# Fitting a minibinder to stage V sporulation protein G

How does a small protein cover a surface where greasy side chains, flexible charges and backbone polar groups sit side by side? It has to bury hydrocarbon without stranding anything that needs water or a hydrogen bond. That was the problem posed by stage V sporulation protein G from Aquificota.

The target sequence: MERVKILKFYPFEVPYRRGGLLAYFDIILYGEILIRNVKLIRNVYGGLFVAMPSIQVGDKNVDIVEILSRDLMEEIRRKIVDFYKEKIEELKNEESA

The starting 90-residue minibinder: EVSEELLERVKKIAEDFVKKNAGDDEIVESVEYLGSGLNPSGKYRVFNFEAKFKDKDGRIIYYLALVNVDVKNEDSYKVEVHKLDDDFKQ

The predicted pose of the binder on its target:
């Protein structure tokens, strides 16, 4: 059984290309924990990273989910990035066909 | 369509919030609007801003500010800030 499963993908497209919000995801961990509002973000160097859900507490932005295992966090990031790249590639091929 | 008045107000909100979340010795150099779109539920329009800061050592630091504005009430908003170069640290 996979530890990380993507449940839903919500593409978020802005006209600007250098960096920004690319998508939202709902994910399931261990088949038992659903996490909504996971974000995929492109940094200014073109790298992709995943941000956990957060809330505004006063003047601070506070994550409400924190993945303490570095290996699990990297597995989440890898799954999301691979999924996103495959979906974007599929969309390009369909438009070309 | 987003009015110029709303965008200017939202940009100020983004800048003010990032300044409060940046380090004490980080100074803002620019805030650039990247565009907006709806969140998954459609309740919020999410405005994206790239904020560029310089620290006391001259290093450039980038933040993404997301200002989530209720589509039915432009005075109701939530702000998120994400450091754009954190995925290489620790």
């Amino acid at each position: 059984m996979e530890r990380v499963k993507i449940l839903k993908f919500y593409p978020f497209e802005v006209p600007y290309r250098r960096g920004g919000l690319l998508a939202y995801f709902d994910i399931i961990l261990y088949g038992e924990i659903l996490i909504r509002n996971v974000k995929l973000i492109r940094n200014v160097y073109g790298g992709l990273f995943v941000a956990m859900p957060s809330i505004q507490v006063g003047d601070k932005n506070v994550d409400i989910v924190e993945i303490l295992s570095r290996d699990l966090m990297e597995e989440i990031r890898r799954k999301i990035v691979d999924f996103y790249k495959e979906k974007i590639e599929e969309l390009k091929n369909e438009e070309s066909a | 369509e987003v009015s110029e008045e709303l965008l200017e107000r939202v940009k100020k909100i983004a800048e003010d919030f990032v300044k409060k979340n940046a380090g004490d010795d980080e100074i803002v150099e620019s805030v650039e609007y990247l565009g907006s779109g709806l969140n998954p539920s459609g309740k919020y329009r999410v405005f994206n801003f790239e904020a560029k800061f310089k620290d006391k050592d001259g290093r450039i630091i980038y933040y993404l500010a997301l200002v989530n504005v209720d589509v039915k009430n432009e005075d109701s908003y939530k702000v998120e800030v994400h450091k754009l170069d954190d995925d290489f640290k620790q």

The structures and binding effects described here all came from computation, and none was measured.

At the start, the binder's sheet lay against target residues including F12, L21, K39 and I41, while its first helix met Q56, D59 and K60. A script chose the mutations, applying each set to the best design so far.

## The helix and the sheet

K20S/V79T/K89N was probably a better binder, by prediction. In the binder's helix, K20 had formed a salt bridge with target D59. Serine gave that up but stayed against D59 and hydrogen-bonded through its backbone to target K60, while binder F17 gained contact with target N61. T79, in the fourth strand, kept valine's backbone bond to target Q56, and N89 in the tail brushed target N43 and L48. No single mutation could take the credit, and all three were carried forward.

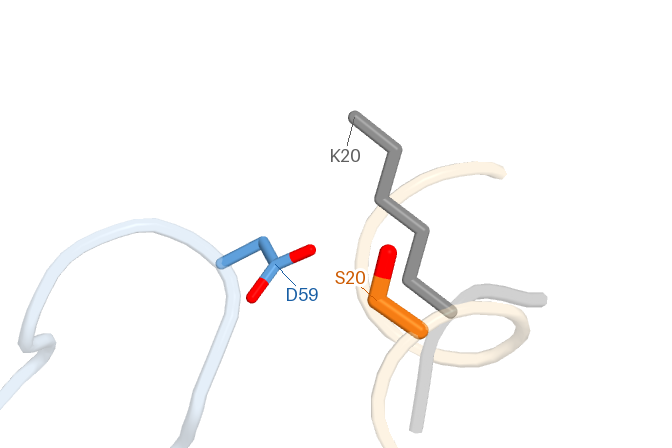
Binder mutation K20S beside target D59, with the old side chain gray, the new one orange and target residues blue. Here and below, any dashes link polar atoms that lie close in one sampled model; a bond that most other predictions lack is treated as absent in the text.

L66F appeared to impair predicted binding. Leucine, in the binder's third strand, had rested on target L21 and K39. Phenylalanine kept both and reached I41 too. The extra contact did not explain the setback, though a rigid ring may have fitted this space less comfortably.

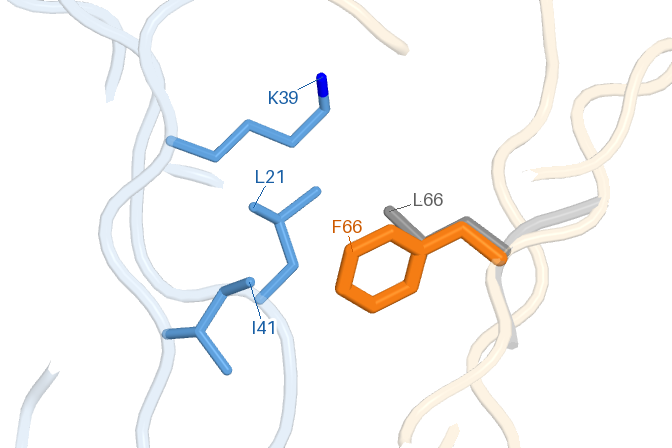
Binder mutation L66F with target L21, K39 and I41.

For L38F/E80K/L84E, the computed consequence was much weaker binding. Binder E80, in the fourth strand, had paired with target K39. Lysine found target S54 and N61 but put like charges together. E84 abandoned leucine's packing on target N43 and F49, and F38 only grazed the target. The pose shifted, and binder F17 left target Q56, D59 and K60. Charge repulsion and lost hydrophobic burial were both plausible causes.

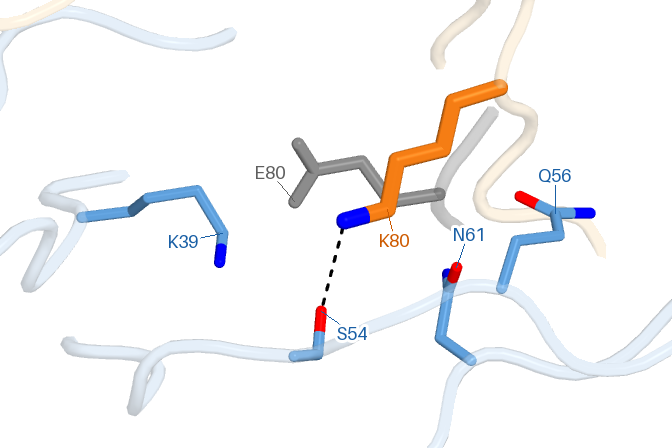
Binder mutation E80K with target K39, S54, Q56 and N61.

## Aromatic rings near target F49

E1S/H82F/F88Y was probably a neutral change in the model. The binder's first residue made no lasting contact either way. In the fourth strand, F82 kept histidine's contacts with target I41 and A51 and added F49, where the tail's Y88 also settled. Meanwhile, binder S20 and N21 lost hydrogen bonds to the target, perhaps offsetting the new packing.

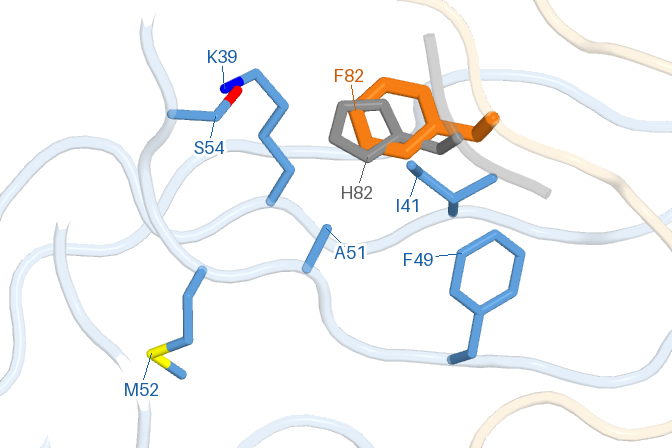
Binder mutation H82F with target K39, I41, F49, A51, M52 and S54.

E50D/H82Y/F88Y appeared to weaken modelled binding. Binder E50, in the second strand, had leaned on target V44, which the shorter aspartate hardly reached. Y82 added target F49 to histidine's contacts, and Y88 lay against target G47. Binder N21 again lost its hold on target K60 and N61.

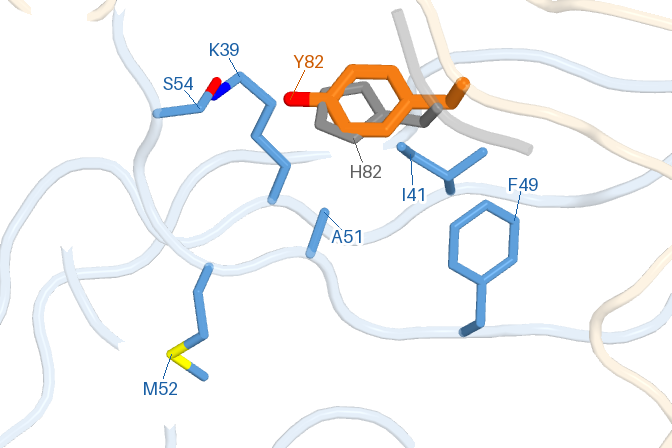
Binder mutation H82Y with target K39, I41, F49, A51, M52 and S54.

With F88Y alone, predicted binding held. The tail's phenylalanine had skimmed target F49 and R77, whereas tyrosine sat on G47. Its neutrality suggested that the previous loss involved E50D, H82Y or the combination. The best design so far kept F88.

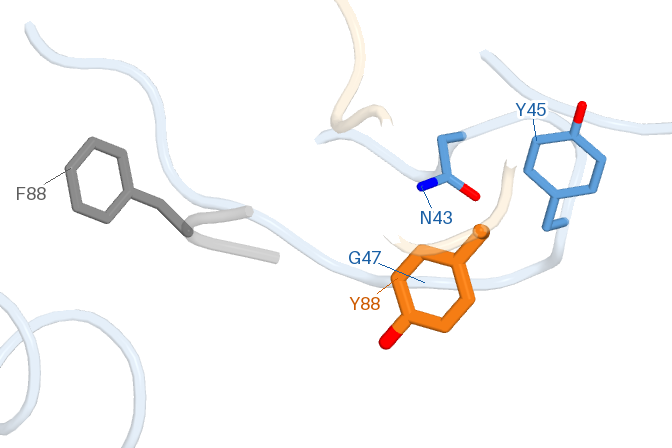
Binder mutation F88Y with target N43, Y45 and G47, the old binder laid onto the new pose.

## The sheet face and the tail

S20H/E32L/L64I was probably neutral for predicted affinity. H20 reproduced serine's contacts, as might be expected when the hydrogen bond comes from the backbone. L32, in the first strand, surrendered the salt bridge to target R18. In the third strand, I64 kept target I41 but lost G20. An exposed salt bridge competes with water, which may explain why this one seemed dispensable.

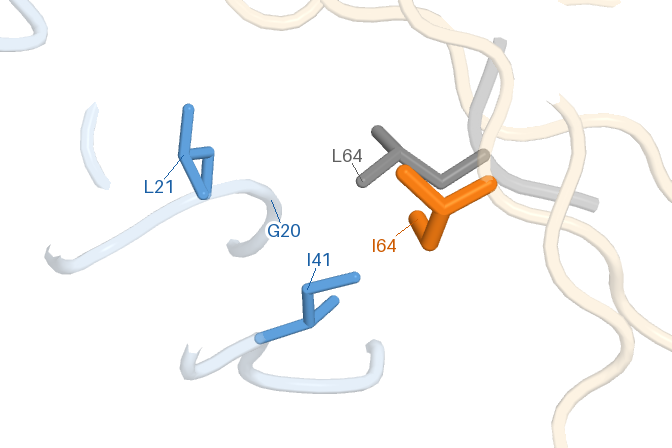
Binder mutation L64I with target G20, L21 and I41.

D85P appeared to improve predicted binding. Aspartate, in the loop after the binder's fourth strand, had no stable partner. Proline packed on target F49, and its backbone accepted a hydrogen bond from target N43. The rest of the tail engaged too: binder D87 bonded through its backbone to N43, F88 packed on target Y45, and N89 paired backbone to backbone with target L48.

Proline restricts backbone rotation, so it may have held the tail in a useful shape while supplying a nonpolar surface for F49. This design became the best so far.

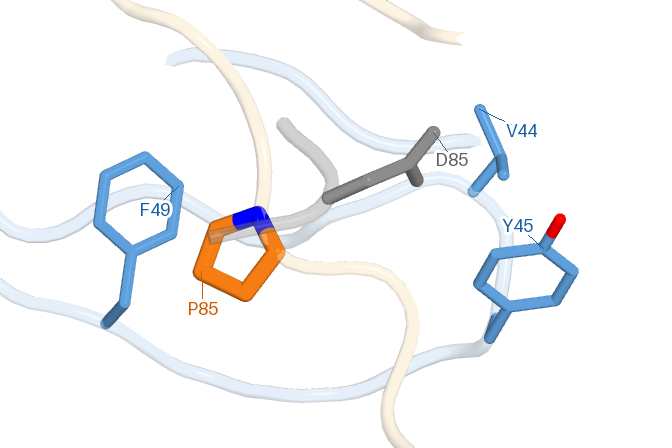
Binder mutation D85P with target V44, Y45 and F49.

The computed verdict on N21Y/T79L/N89M was that binding worsened. Binder N21 had hydrogen-bonded to the backbone of target D59 and N61, but tyrosine made only glancing contact. L79 lost the backbone bond to target Q56. M89 kept its pairing with target L48 but traded a hydrogen bond to R77 for packing. Binder F17 also lost most of its contacts. Together, the larger, greasier residues seemed a poor match for these polar partners.

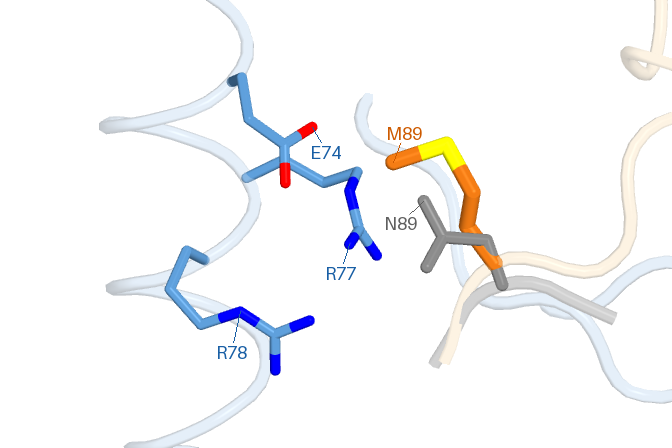
Binder mutation N89M with target E74, R77 and R78.

L64R was probably a worse binder, according to the model. Arginine kept leucine's contact with target I41, lost G20 and hydrogen-bonded to the backbone of R42. In the tail, binder P85 and D87 lost their bonds to target N43, and F88 left target Y45. Since isoleucine had also lost G20 without evident harm, arginine's length or charge seemed the likelier problem.

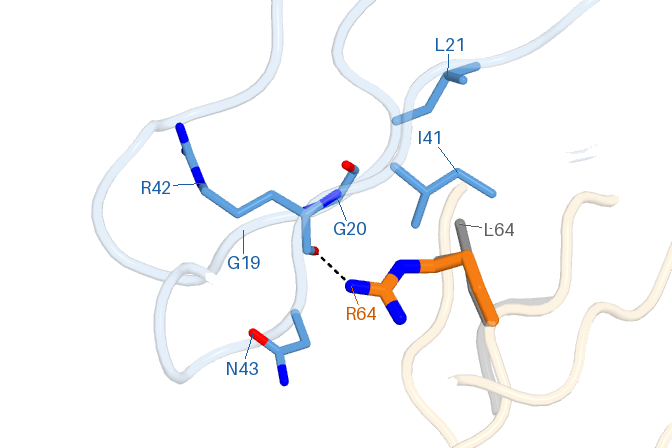
Binder mutation L64R with target G19, G20, L21, I41, R42 and N43.

## The edges of the sheet

G37W/L38Y/V81Y appeared to impair predicted binding severely. In the binder's first strand, glycine had scarcely met target F12, whereas tryptophan spread across V14, P15 and R18. Y38 remained marginal, and Y81 kept valine's contacts with target N61. Binder E32 lost its salt bridge, and D87 its bond to target N43. Replacing glycine with so large a residue may have strained the strand, although this design did not isolate that effect.

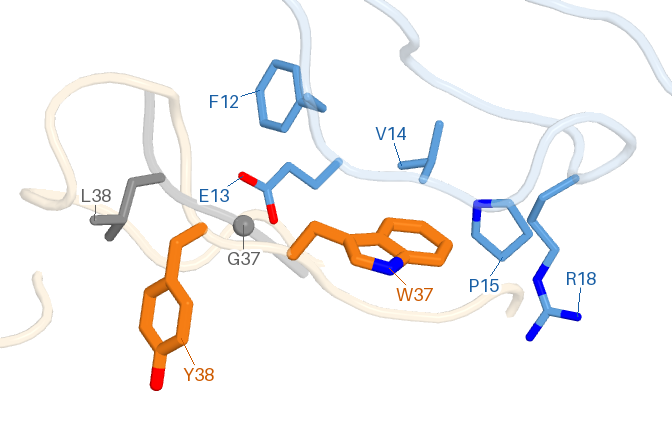
Binder mutations G37W and L38Y with target F12, E13, V14, P15 and R18.

For N39L/E50V/T79N, predicted binding fell steeply. Binder L39, in a loop, packed on target Y24, which asparagine had only brushed, but neighboring P40 lost that contact. V50 fell largely short of target V44. N79 kept threonine's backbone bond to target Q56 and added side-chain bonding and packing. Yet the tail lost the bonds from D87 to target N43 and from N89 to target L48. Local gains had again come with losses elsewhere.

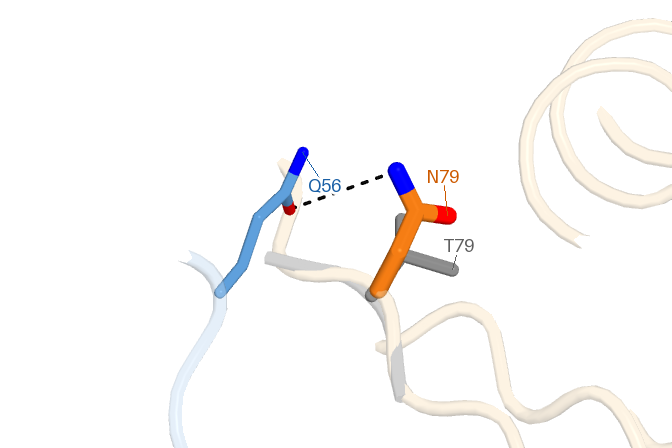
Binder mutation T79N with target Q56.

L38Y by itself was probably neutral in the calculation. Leucine had grazed target F12, and tyrosine did little more, skimming F12, E13 and Y24. That pointed to G37W, V81Y or the combination as the source of the earlier large drop.

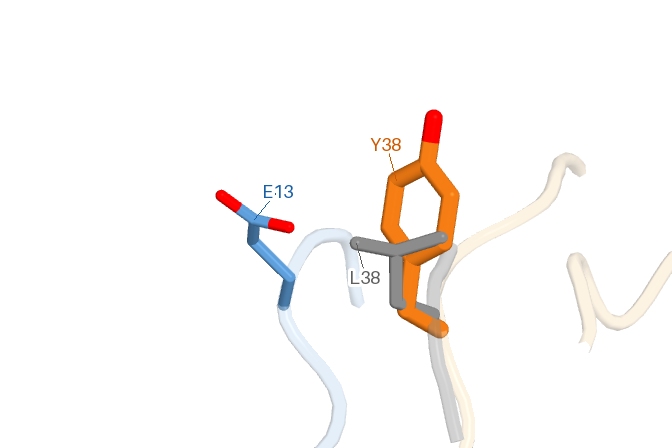
Binder mutation L38Y with target E13.

## Packing and hydrogen bonds across the interface

L66F, now on the design carrying P85, appeared to weaken predicted binding greatly. The ring again added target I41 to leucine's contacts with L21 and K39. This time, binder P85 and D87 lost their bonds to target N43, and N89 its pairing with target L48. Extra bulk in the sheet may have changed how the binder sat, putting the tail's partners out of reach.

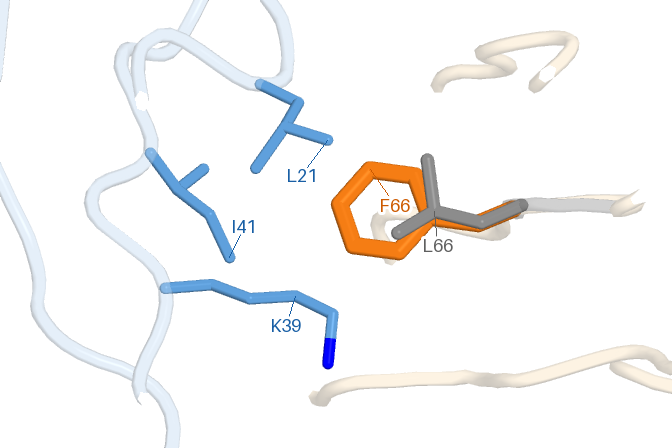
Binder mutation L66F, made alongside P85, with target L21, K39 and I41.

With F17Y/L38K/N48D, computed binding held. In the helix, Y17 kept phenylalanine's packing and added hydrogen bonds to target K60 and N61. K38 stayed peripheral, and D48, in the second strand, preserved the bond to the backbone of target L21. The new bonds brought no net gain, perhaps because they replaced bonds to water.

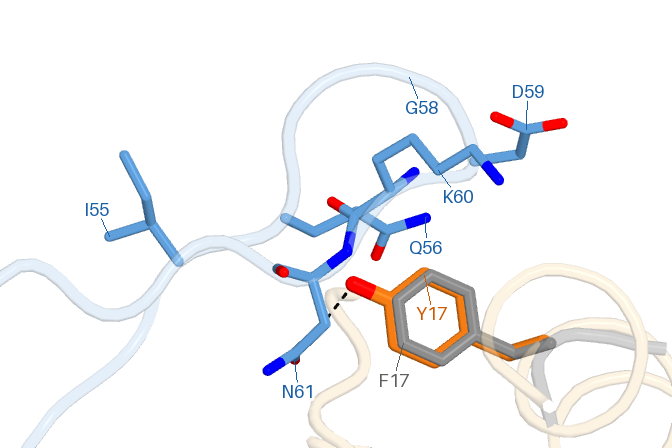
Binder mutation F17Y with target I55, Q56, G58, D59, K60 and N61.

E50M was probably a neutral change for predicted binding. Methionine packed on target V44 as glutamate had, while binder Y62 gained contact with target Y45, and L64 with target L21. Reach may have mattered more than charge here, although the shorter aspartate and valine were tried only alongside other mutations.

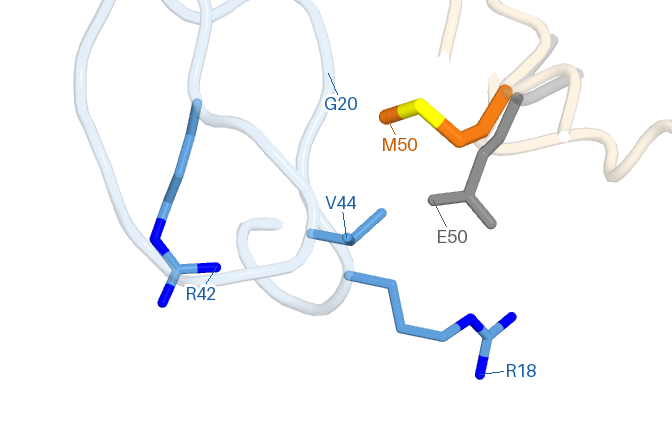
Binder mutation E50M with target R18, G20, R42 and V44.

## What this target wants

The best design overall carried K20S/V79T/D85P/K89N. It was predicted to bind far better than the start, with a confidently modelled interface.

Its sequence: EVSEELLERVKKIAEDFVKSNAGDDEIVESVEYLGSGLNPSGKYRVFNFEAKFKDKDGRIIYYLALVNVDVKNEDSYKTEVHKLPDDFNQ

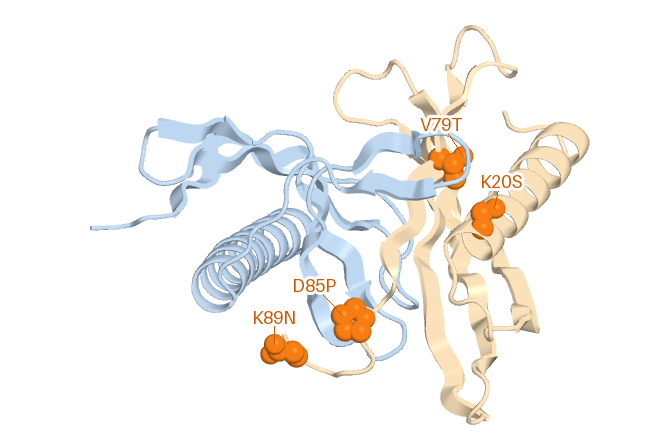
The final complex, with the target pale blue, the binder pale orange and side chains that differ from the start as orange spheres.

The predictions favored moderately sized hydrophobic residues at the center of the binder's sheet, with L64 against target G20 and I41, and L66 against L21 and K39. Arginine at 64 and phenylalanine at 66 each hurt. The better designs also kept acidic E80 opposite target K39, a ring at 82 over target I41, and a long side chain at 50 reaching target V44.

Against target Q56 and D59 to N61, they favored an aromatic at binder position 17, with the compact polar N21 and T79, though these preferences came from grouped mutations. Binder position 38 tolerated several side chains.

The clearest single predicted gain was P85, which joined L84 on target F49 and accompanied the tail's backbone bonds to target N43 and L48. The predictions favored preserving that arrangement and avoiding a positive charge facing target K39, or extra bulk that gained a local contact while the tail came loose.